The target was an OmpR/PhoB-type domain-containing protein from Actinomycetota.

Target sequence (residues cited without a prefix): MANSPLGPAETAVLRVLVDRVGRVTGRPDLNRLAGLDGSERRCDAALVTLRRLLGPGSIKTIRRRGWMLSEQSVDSARFLLDSRR

Starting antibody Fv (heavy chain H: and light chain L:, each numbered sequentially): VH: DVQLQESGPSLVKPSQTLSLTCSVTGDSISSGIWSWIRKFPGNRLEYMGFVVPSGIAFYNPSLKSRISITRDTSKNQYYLDLNSVTTEDTATYYCANKRLQYWGQGTLVTVSA VL: DIVLTQSPATLSVTPGNSVSLSCRASQSIDDYLHWYQQKSHESPRLLIKYASTLLSGIPSRFSGSGSGTDFTLSINSVETEDFGMYFCQQSYDWPFTFGGGTKLEIK

Folding the sequences together gives this model.
């Protein structure tokens, strides 16, 4: 099979961030909405991988609030979501 | 307004590496996703691969380990290298953005002894 | 890989008449199907994205329909500048793939 750009955890996290463009998503909401409850390491690892793929500044950390997809990265993020099964 | 232009040799010998350059104007390549597509004789199109903002590339499995897509953000260029070519690699090669809305003019590369 | 089968391979039409071009996917691809036109000596041009969304600057005589596995590109009242090749392309799963094309030619 082809080497997919995104694994399941990355796909789930990225979908949440894309669905919430313009809004900050806190860790409890991100874990719940991405279906990663009980594994903060999987969520954090997914965020690291997504930043590596989309580049620095693609996912902003909003101190004490959570994460938000930068506006410049929205179209690239949607493209990567389209490239998975 | 974004424009793309392919450049490179039009003739490559079998077993050599086919190397092409895409020059992009009107936008920076550093934050986008950029692609290579080829069209074989007989009108068959193939999406060869793309490179993401970090510089990591993803390839069509049909090309296995023969393909490499790289970029130089300081020159606003990205590149295709296709190793160990055969006559079956004869095609018109296009660079394009990720969703294939902006295309280069295409460059015919013939692989012949 | 997802195979896209376009039919017919060649479609002859008198200008002013309407035509429909078919693209069938080997599995459901929801609406992740895009249509391109390529005239002689030109690069492909995106006409329709996501099955039915017409790109800005494309004449309204072009339209797309379908979802799942069966998709149609329709051209009302074909004009002489419409002759050329038409390709469908799926973006549902990697690797992205193209159909074999339909040649639209004058009857």
């Amino acid at each position: 099979m082809a080497n997919s750009p995104l694994g399941p955890a990355e796909t789930a996290v990225l979908r949440v961030l894309v669905d919430r463009v313009g809004r900050v998503t806190g860790r409890p909401d991100l874990n719940r909405l991405a279906g990663l409850d009980g594994s903060e390491r999987r969520c954090d690892a997914a965020l690291v991988t997504l930043r590596r793929l989309l580049g620095p500044g693609s996912i902003k950390t909003i101190r004490r609030r959570g994460w938000m997809l930068s506006e410049q990265s929205v179209d690239s993020a949607r493209f990567l979501l389209d490239s998975r099964r | 307004d974004v424009q793309l232009q392919e450049s490179g040799p039009s003739l490559v010998k079998p077993s050599q590496t086919l190397s092409l350059t895409c020059s992009v104007t009107g936008d920076s390549i550093s934050s986008g996703i950029w692609s290579w597509i080829r069209k074989f004789p007989g009108n068959r199109l193939e999406y060869m691969g793309f490179v993401v903002p970090s510089g990591i590339a993803f390839y069509n499995p049909s090309l296995k380990s023969r393909i490499s897509i790289t970029r130089d953000t300081s020159k606003n260029q990205y590149y295709l290298d296709l190793n160990s070519v055969t006559t079956e690699d004869t095609a018109t090669y296009y660079c394009a953005n990720k969703r294939l809305q902006y295309w280069g003019q295409g460059t015919l590369v013939t692989v012949s002894a | 890989d997802i195979v896209l089968t376009q039919s017919p391979a060649t479609l002859s039409v008198t200008p002013g008449n309407s035509v429909s071009l078919s693209c069938r996917a080997s599995q459901s691809i929801d609406d992740y199907l895009h249509w391109y036109q390529q005239k002689s000596h030109e690069s492909p041009r995106l006409l329709i994205k996501y099955a039915s969304t017409l790109l800005s600057g494309i004449p309204s005589r072009f339209s797309g329909s379908g979802s799942g596995t069966d998709f149609t590109l329709s051209i009302n009242s074909v004009e002489t500048e419409d002759f050329g090749m038409y390709f469908c392309q799926q973006s549902y799963d990697w690797p992205f793939t193209f159909g074999g094309g339909t040649k639209l030619e004058i009857k």

All structures and changes in binding described here were predicted by computation, and none was measured.

## Round 1: CDR-H2

H:F58L with H:Y59N left predicted binding about the same, so neither was kept. H:Phe58 had packed against Ser4, Pro5 and Leu53. The smaller leucine lost Leu53, while H:Phe50 picked up Ser83. Neither residue at H:59 touched the target consistently.

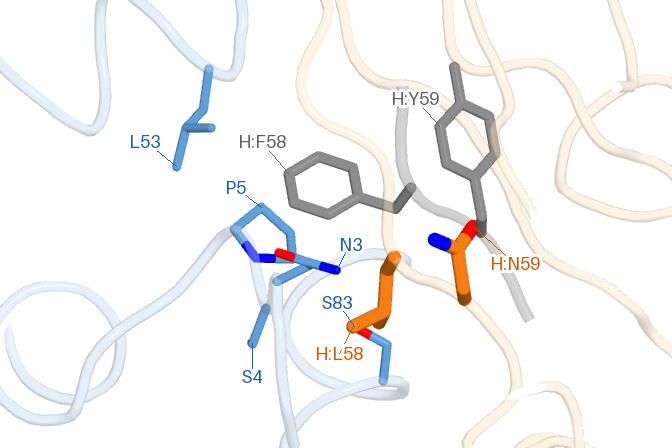
H:F58L and H:Y59N near Pro5 and Leu53, with old side chains in gray, new ones in orange and target residues in blue. Dashes in these pictures mark polar contacts in a single prediction; the discussion ignores those that don't recur across predictions.

## Round 2: CDR-H3 and CDR-L3

H:K98G with L:D93E improved predicted binding, and both entered the working design. H:Lys98 had contacted Ser76 and Phe79 and formed a salt bridge with Asp75, whereas glycine only grazed Phe79. L:Glu93 lost the aspartate's salt bridge to Arg85. Meanwhile, new hydrogen bonds joined the H:Ser31 backbone to Ser76 and H:Ser54 to the Leu53 backbone. Removing the lysine may have let the heavy-chain loops settle closer, though neither mutation was tested alone.

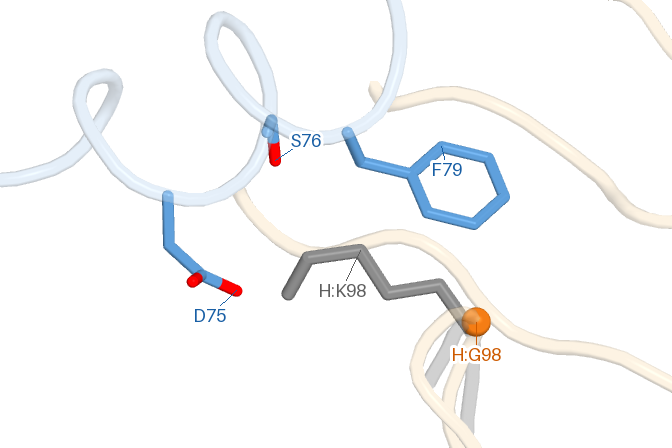
H:K98G beside Asp75, Ser76 and Phe79.

## Round 3: CDR-L2

Predicted binding was essentially unchanged by L:Y50H, which was set aside. L:Tyr50 had packed against Asp82 and hydrogen-bonded to it, while the shorter histidine hardly reached it. That contact apparently contributed little.

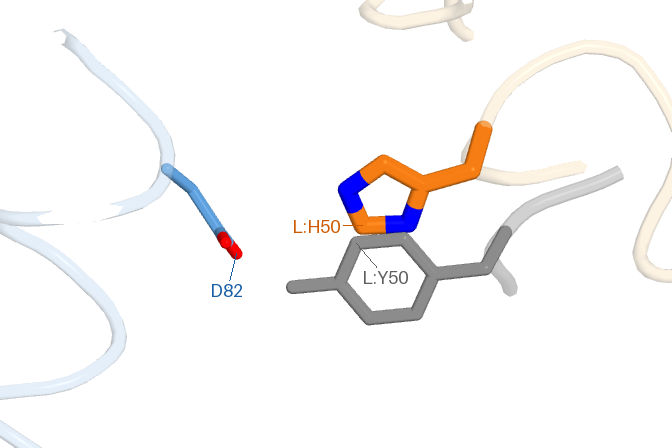
L:Y50H beside Asp82.

## Round 4: CDR-H1

H:I33V made no clear difference to predicted binding, and isoleucine stayed. Both branched side chains rested on Ser76 and Phe79, suggesting that this helical surface did not need isoleucine's extra carbon.

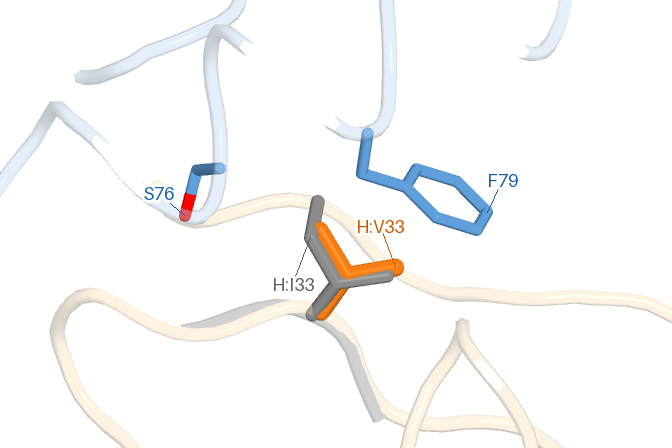
H:I33V beside Ser76 and Phe79.

## Round 5: CDR-H2

H:S54G came out ahead in the prediction and was carried forward. H:Ser54 had packed on Leu53 and hydrogen-bonded to the backbones of Arg52 and Leu53. Glycine retained only the backbone-to-backbone bond with Leu53. Lost contacts could not explain the gain, but glycine's small size and conformational freedom may have eased the loop's fit against the end of this helix.

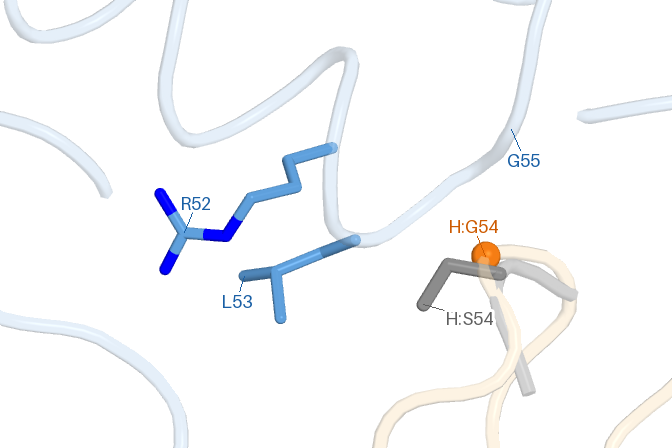
H:S54G beside Arg52, Leu53 and Gly55.

## Round 6: CDR-H1 and CDR-L3

Together, H:S31T, H:G32I and L:F96Y had a neutral predicted effect and were not adopted. H:Thr31 preserved the backbone hydrogen bond to Ser76 and added packing on Gln72. H:Ile32, like glycine, only brushed Ser76. L:Tyr96 covered Phe79 and Ser83 as phenylalanine had, with no evident benefit from its hydroxyl.

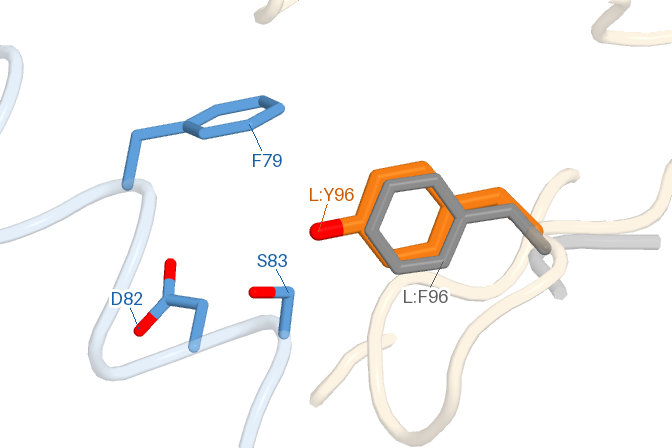
L:F96Y beside Phe79, Asp82 and Ser83.

## Round 7: CDR-H1

With H:G32R, predicted binding stayed level, and the working design kept glycine. Arginine made the same marginal contact with Ser76 and found no acidic partner, so its side chain probably lay outside the interface.

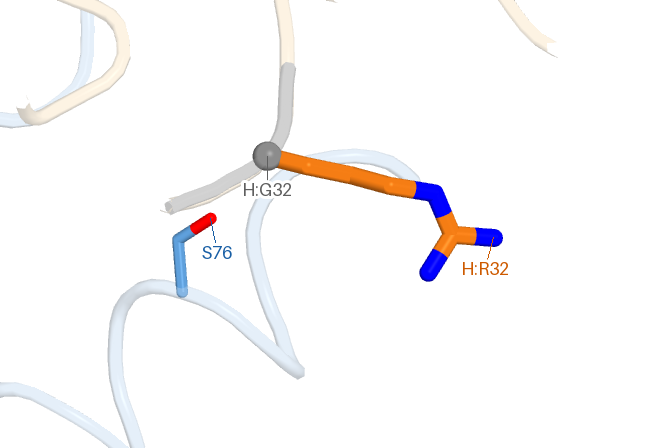
H:G32R near Ser76.

## Round 8: CDR-H2, CDR-H3 and CDR-L2

Predicted binding was weaker with H:F58L, H:R99Y and L:Y50D, and the set was dropped. H:Arg99 had formed salt bridges with Asp75 and Asp82. Tyrosine still packed on Phe79 and hydrogen-bonded to its backbone and to Asp82, but offered no positive charge. L:Asp50 lost the hydrogen bond to Asp82, and H:Leu58 shifted from Leu53 toward Asn3 and Ser4. Since H:F58L had been tolerated earlier, the likelier cause was removing a positive charge and adding a negative one near an acidic patch.

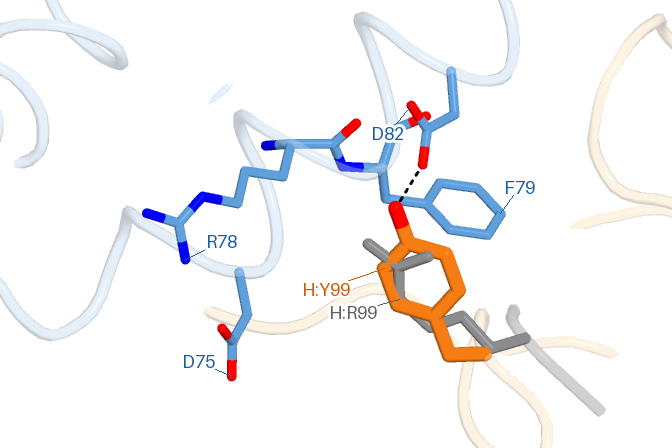
H:R99Y beside Asp75, Arg78, Phe79 and Asp82.

## Round 9: CDR-H2

H:G54D with H:F58G fell far behind in the prediction and was rejected. H:Asp54 gained a salt bridge to Arg52 but lost the backbone bond to Leu53. H:Gly58 gave up the ring's packing on Pro5 and Leu53, and H:Ser31 and H:Pro53 lost contact with Ser76. The new charge pair apparently could not offset these losses, which either mutation might have driven.

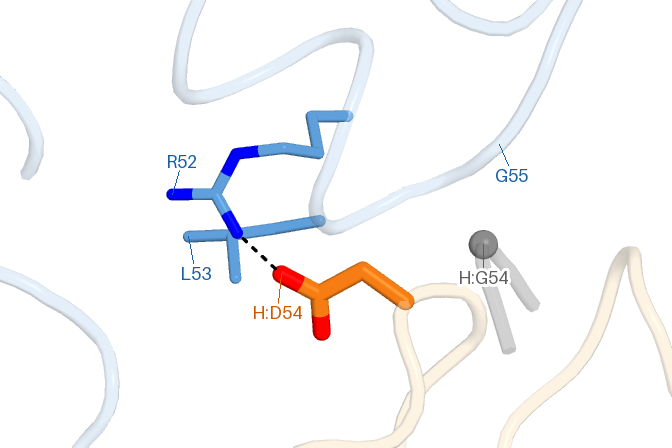
H:G54D beside Arg52, Leu53 and Gly55.

## Round 10: CDR-H2 and CDR-L1

Combining H:F50V, H:P53F and L:Y32I sharply reduced predicted binding, and all were discarded. No reliable complex emerged, so the new contacts were unknown. Previously, H:Phe50 had packed on Phe79, H:Pro53 on Leu54 and Ser76, and L:Tyr32 on Asp82 and Arg85, with a hydrogen bond to the latter. Removing the aromatic rings or crowding the proline's site could each have been responsible.

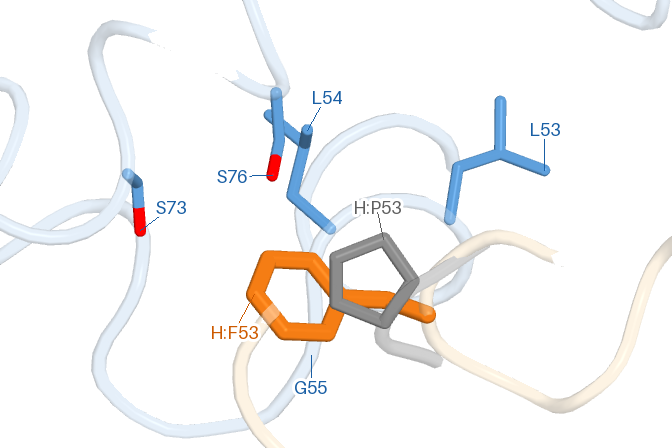
H:P53F near Leu53, Leu54 and Ser76.

## Round 11: CDR-H2

The predicted effect of H:V52M, H:G54H and H:I56W was strongly negative, leaving the working design as it was. H:Met52 contacted Ser76 and Leu80 instead of Leu53. H:His54 touched Gly55 but lost the backbone bond to Leu53, while H:Trp56 kept isoleucine's contacts with Arg52 and Leu53. H:Phe58 also left Leu53, suggesting that the combined bulk displaced the loop.

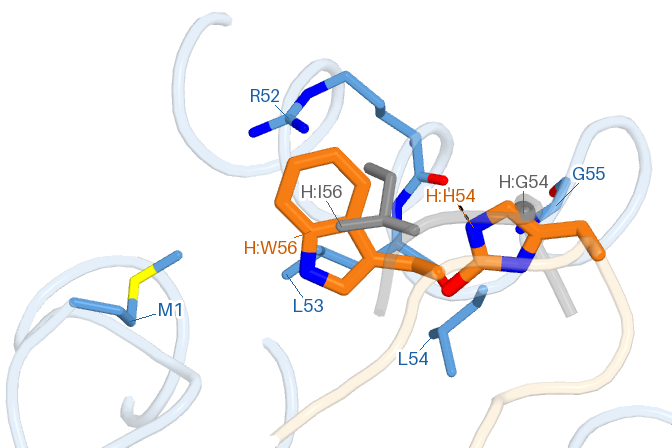
H:G54H and H:I56W beside Arg52, Leu53 and Gly55.

## Round 12: CDR-H2, CDR-H3 and CDR-L3

H:V52Q, H:G98N and L:S91I gave much weaker predicted binding and were not kept. The modelled arrangement was too uncertain to assign contacts. H:Val52 had packed on Leu53, H:Gly98 had skimmed Phe79, and L:Ser91 had lightly touched Asp82 and Ser83. Each replacement was larger, so crowding was plausible, but no single mutation could be blamed.

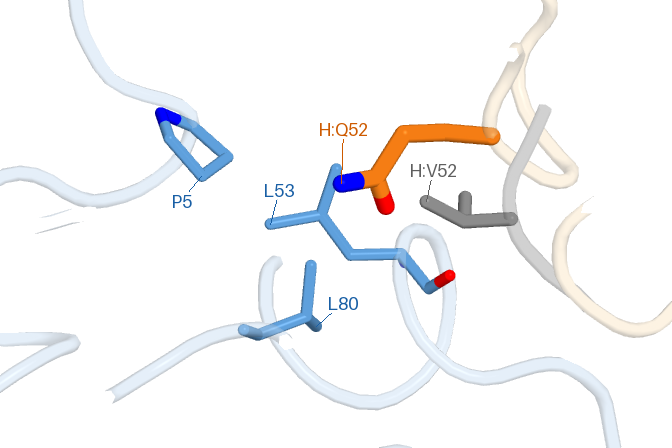
H:V52Q near Pro5, Leu53 and Leu80.

## Round 13: CDR-L3

L:W94L strengthened predicted binding and joined the working design. L:Trp94 had lain against Asn3 in the target's N-terminal loop. Leucine packed on Pro5 instead, probably a better partner for a compact nonpolar side chain. Elsewhere, H:Ser31 gained packing and a hydrogen bond with Gln72, although H:Ile56 lost Leu53.

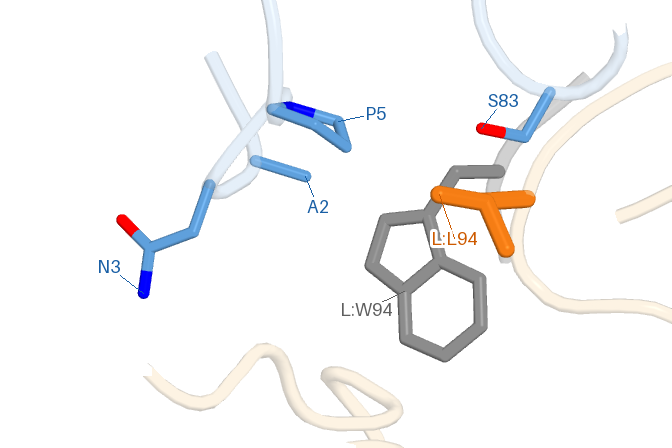
L:W94L beside Asn3, Pro5 and Ser83.

## Round 14: CDR-H2

Predicted binding was greatly reduced by H:G54W, so glycine remained. Tryptophan kept the backbone bond to Leu53 and added packing on Arg52, Gly55 and Pro56. The contacts therefore did not explain the loss. As in round 5, this position seemed to favor having no side chain, perhaps because of the backbone shape required.

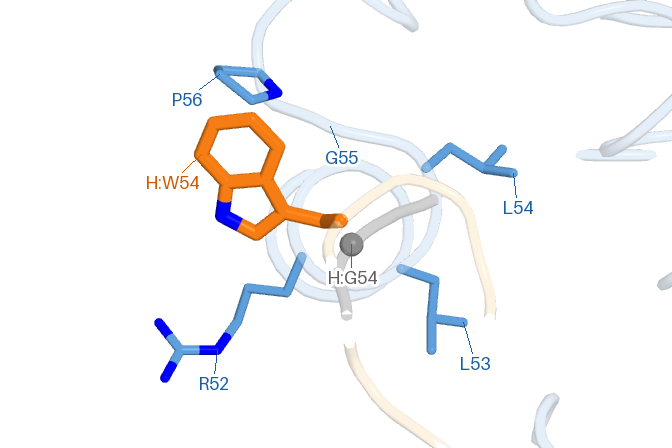
H:G54W beside Arg52, Leu53, Gly55 and Pro56.

## Round 15: CDR-H1 and CDR-H2

H:S31T, H:G32K and H:V52T had a positive predicted effect, and all were retained. H:Thr52, similar in size to valine, still packed on Leu53 and added a hydrogen bond to its backbone. H:Thr31 kept the Gln72 packing and Ser76 bond but lost serine's bond to the Gln72 backbone. H:Lys32 scarcely touched Ser76. Nearby, H:Phe50 reached Leu80 and H:Ile56 regained Leu53. Earlier mutations at H:31 and H:32 had been neutral, making H:V52T the likeliest contributor, though it was never isolated.

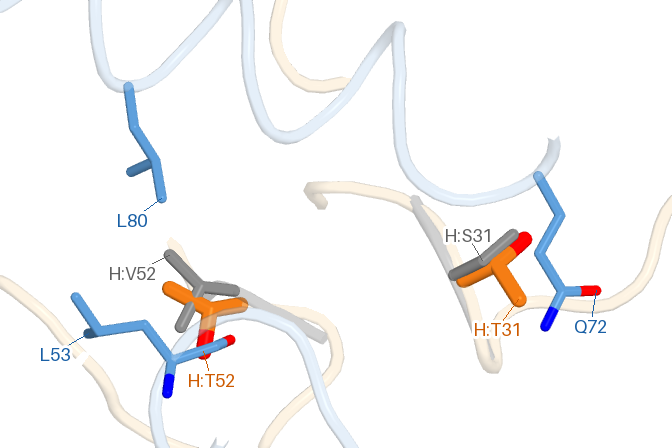
H:S31T and H:V52T with Leu53, Gln72 and Leu80.

## Round 16: CDR-H2, CDR-H3 and CDR-L3

H:P53W, H:R99Q and L:Y92Q came out far behind in the prediction and were abandoned. No dependable binding geometry was found. The mutations removed the proline resting on Leu54 and Ser76, the arginine paired with Asp75 and Asp82, and the tyrosine packed on Arg85. Their separate effects could not be resolved.

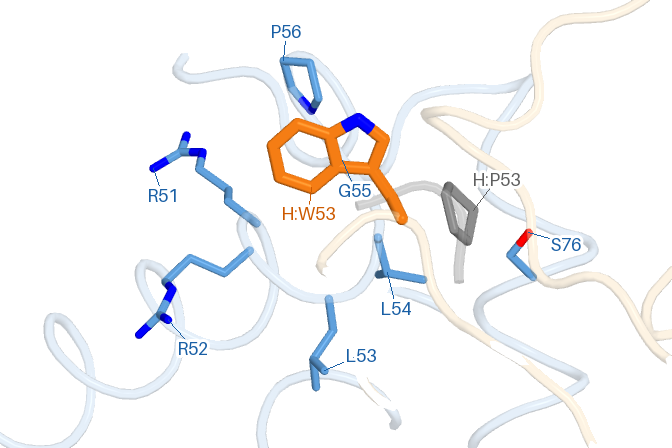
H:P53W near Leu53, Leu54 and Ser76.

## What the predictions favor

The best design came from round 15 and carried H:S31T, H:G32K, H:V52T, H:S54G, H:K98G, L:D93E and L:W94L. Its predicted binding was far stronger than the starting design's, and its interface was modelled with confidence.

Final design: VH: DVQLQESGPSLVKPSQTLSLTCSVTGDSISTKIWSWIRKFPGNRLEYMGFVTPGGIAFYNPSLKSRISITRDTSKNQYYLDLNSVTTEDTATYYCANGRLQYWGQGTLVTVSA VL: DIVLTQSPATLSVTPGNSVSLSCRASQSIDDYLHWYQQKSHESPRLLIKYASTLLSGIPSRFSGSGSGTDFTLSINSVETEDFGMYFCQQSYELPFTFGGGTKLEIK

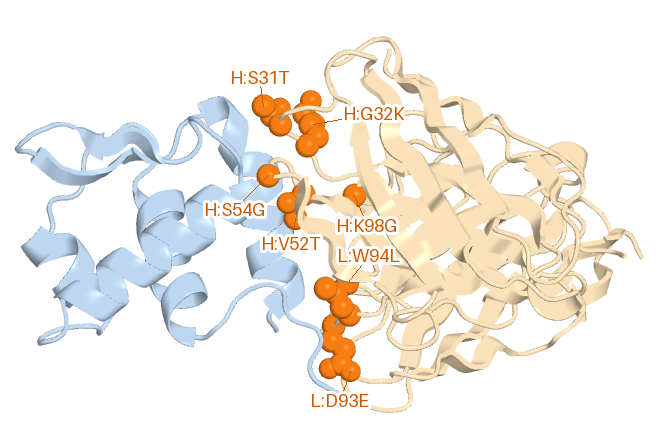
The final complex, with the target in pale blue, the binder in pale orange and side chains that differ from the start as orange spheres.

Around Leu53, the predictions favored a compact CDR-H2: glycine at H:54 and threonine at H:52 bonding to the target backbone, proline at H:53, and nonpolar packing from H:Ile56 and H:Phe58. On the helix bearing Phe79, they favored hydrophobic cover from H:Ile33, H:Phe50 and L:Phe96, a backbone bond from H:31 to Ser76, and arginine at H:99 for Asp75 and Asp82, probably with glycine beside it at H:98. Leucine at L:94 suited Pro5, while L:Tyr32 and L:Tyr92 flanked Arg85. H:32 tolerated varied side chains.

The clearest thing to avoid was bulk at H:54. With less certainty, because the mutations came in groups, the predictions also disfavored large residues at H:52 and H:53, glycine at H:58, loss of the H:99 charge, and an acidic side chain near Asp82.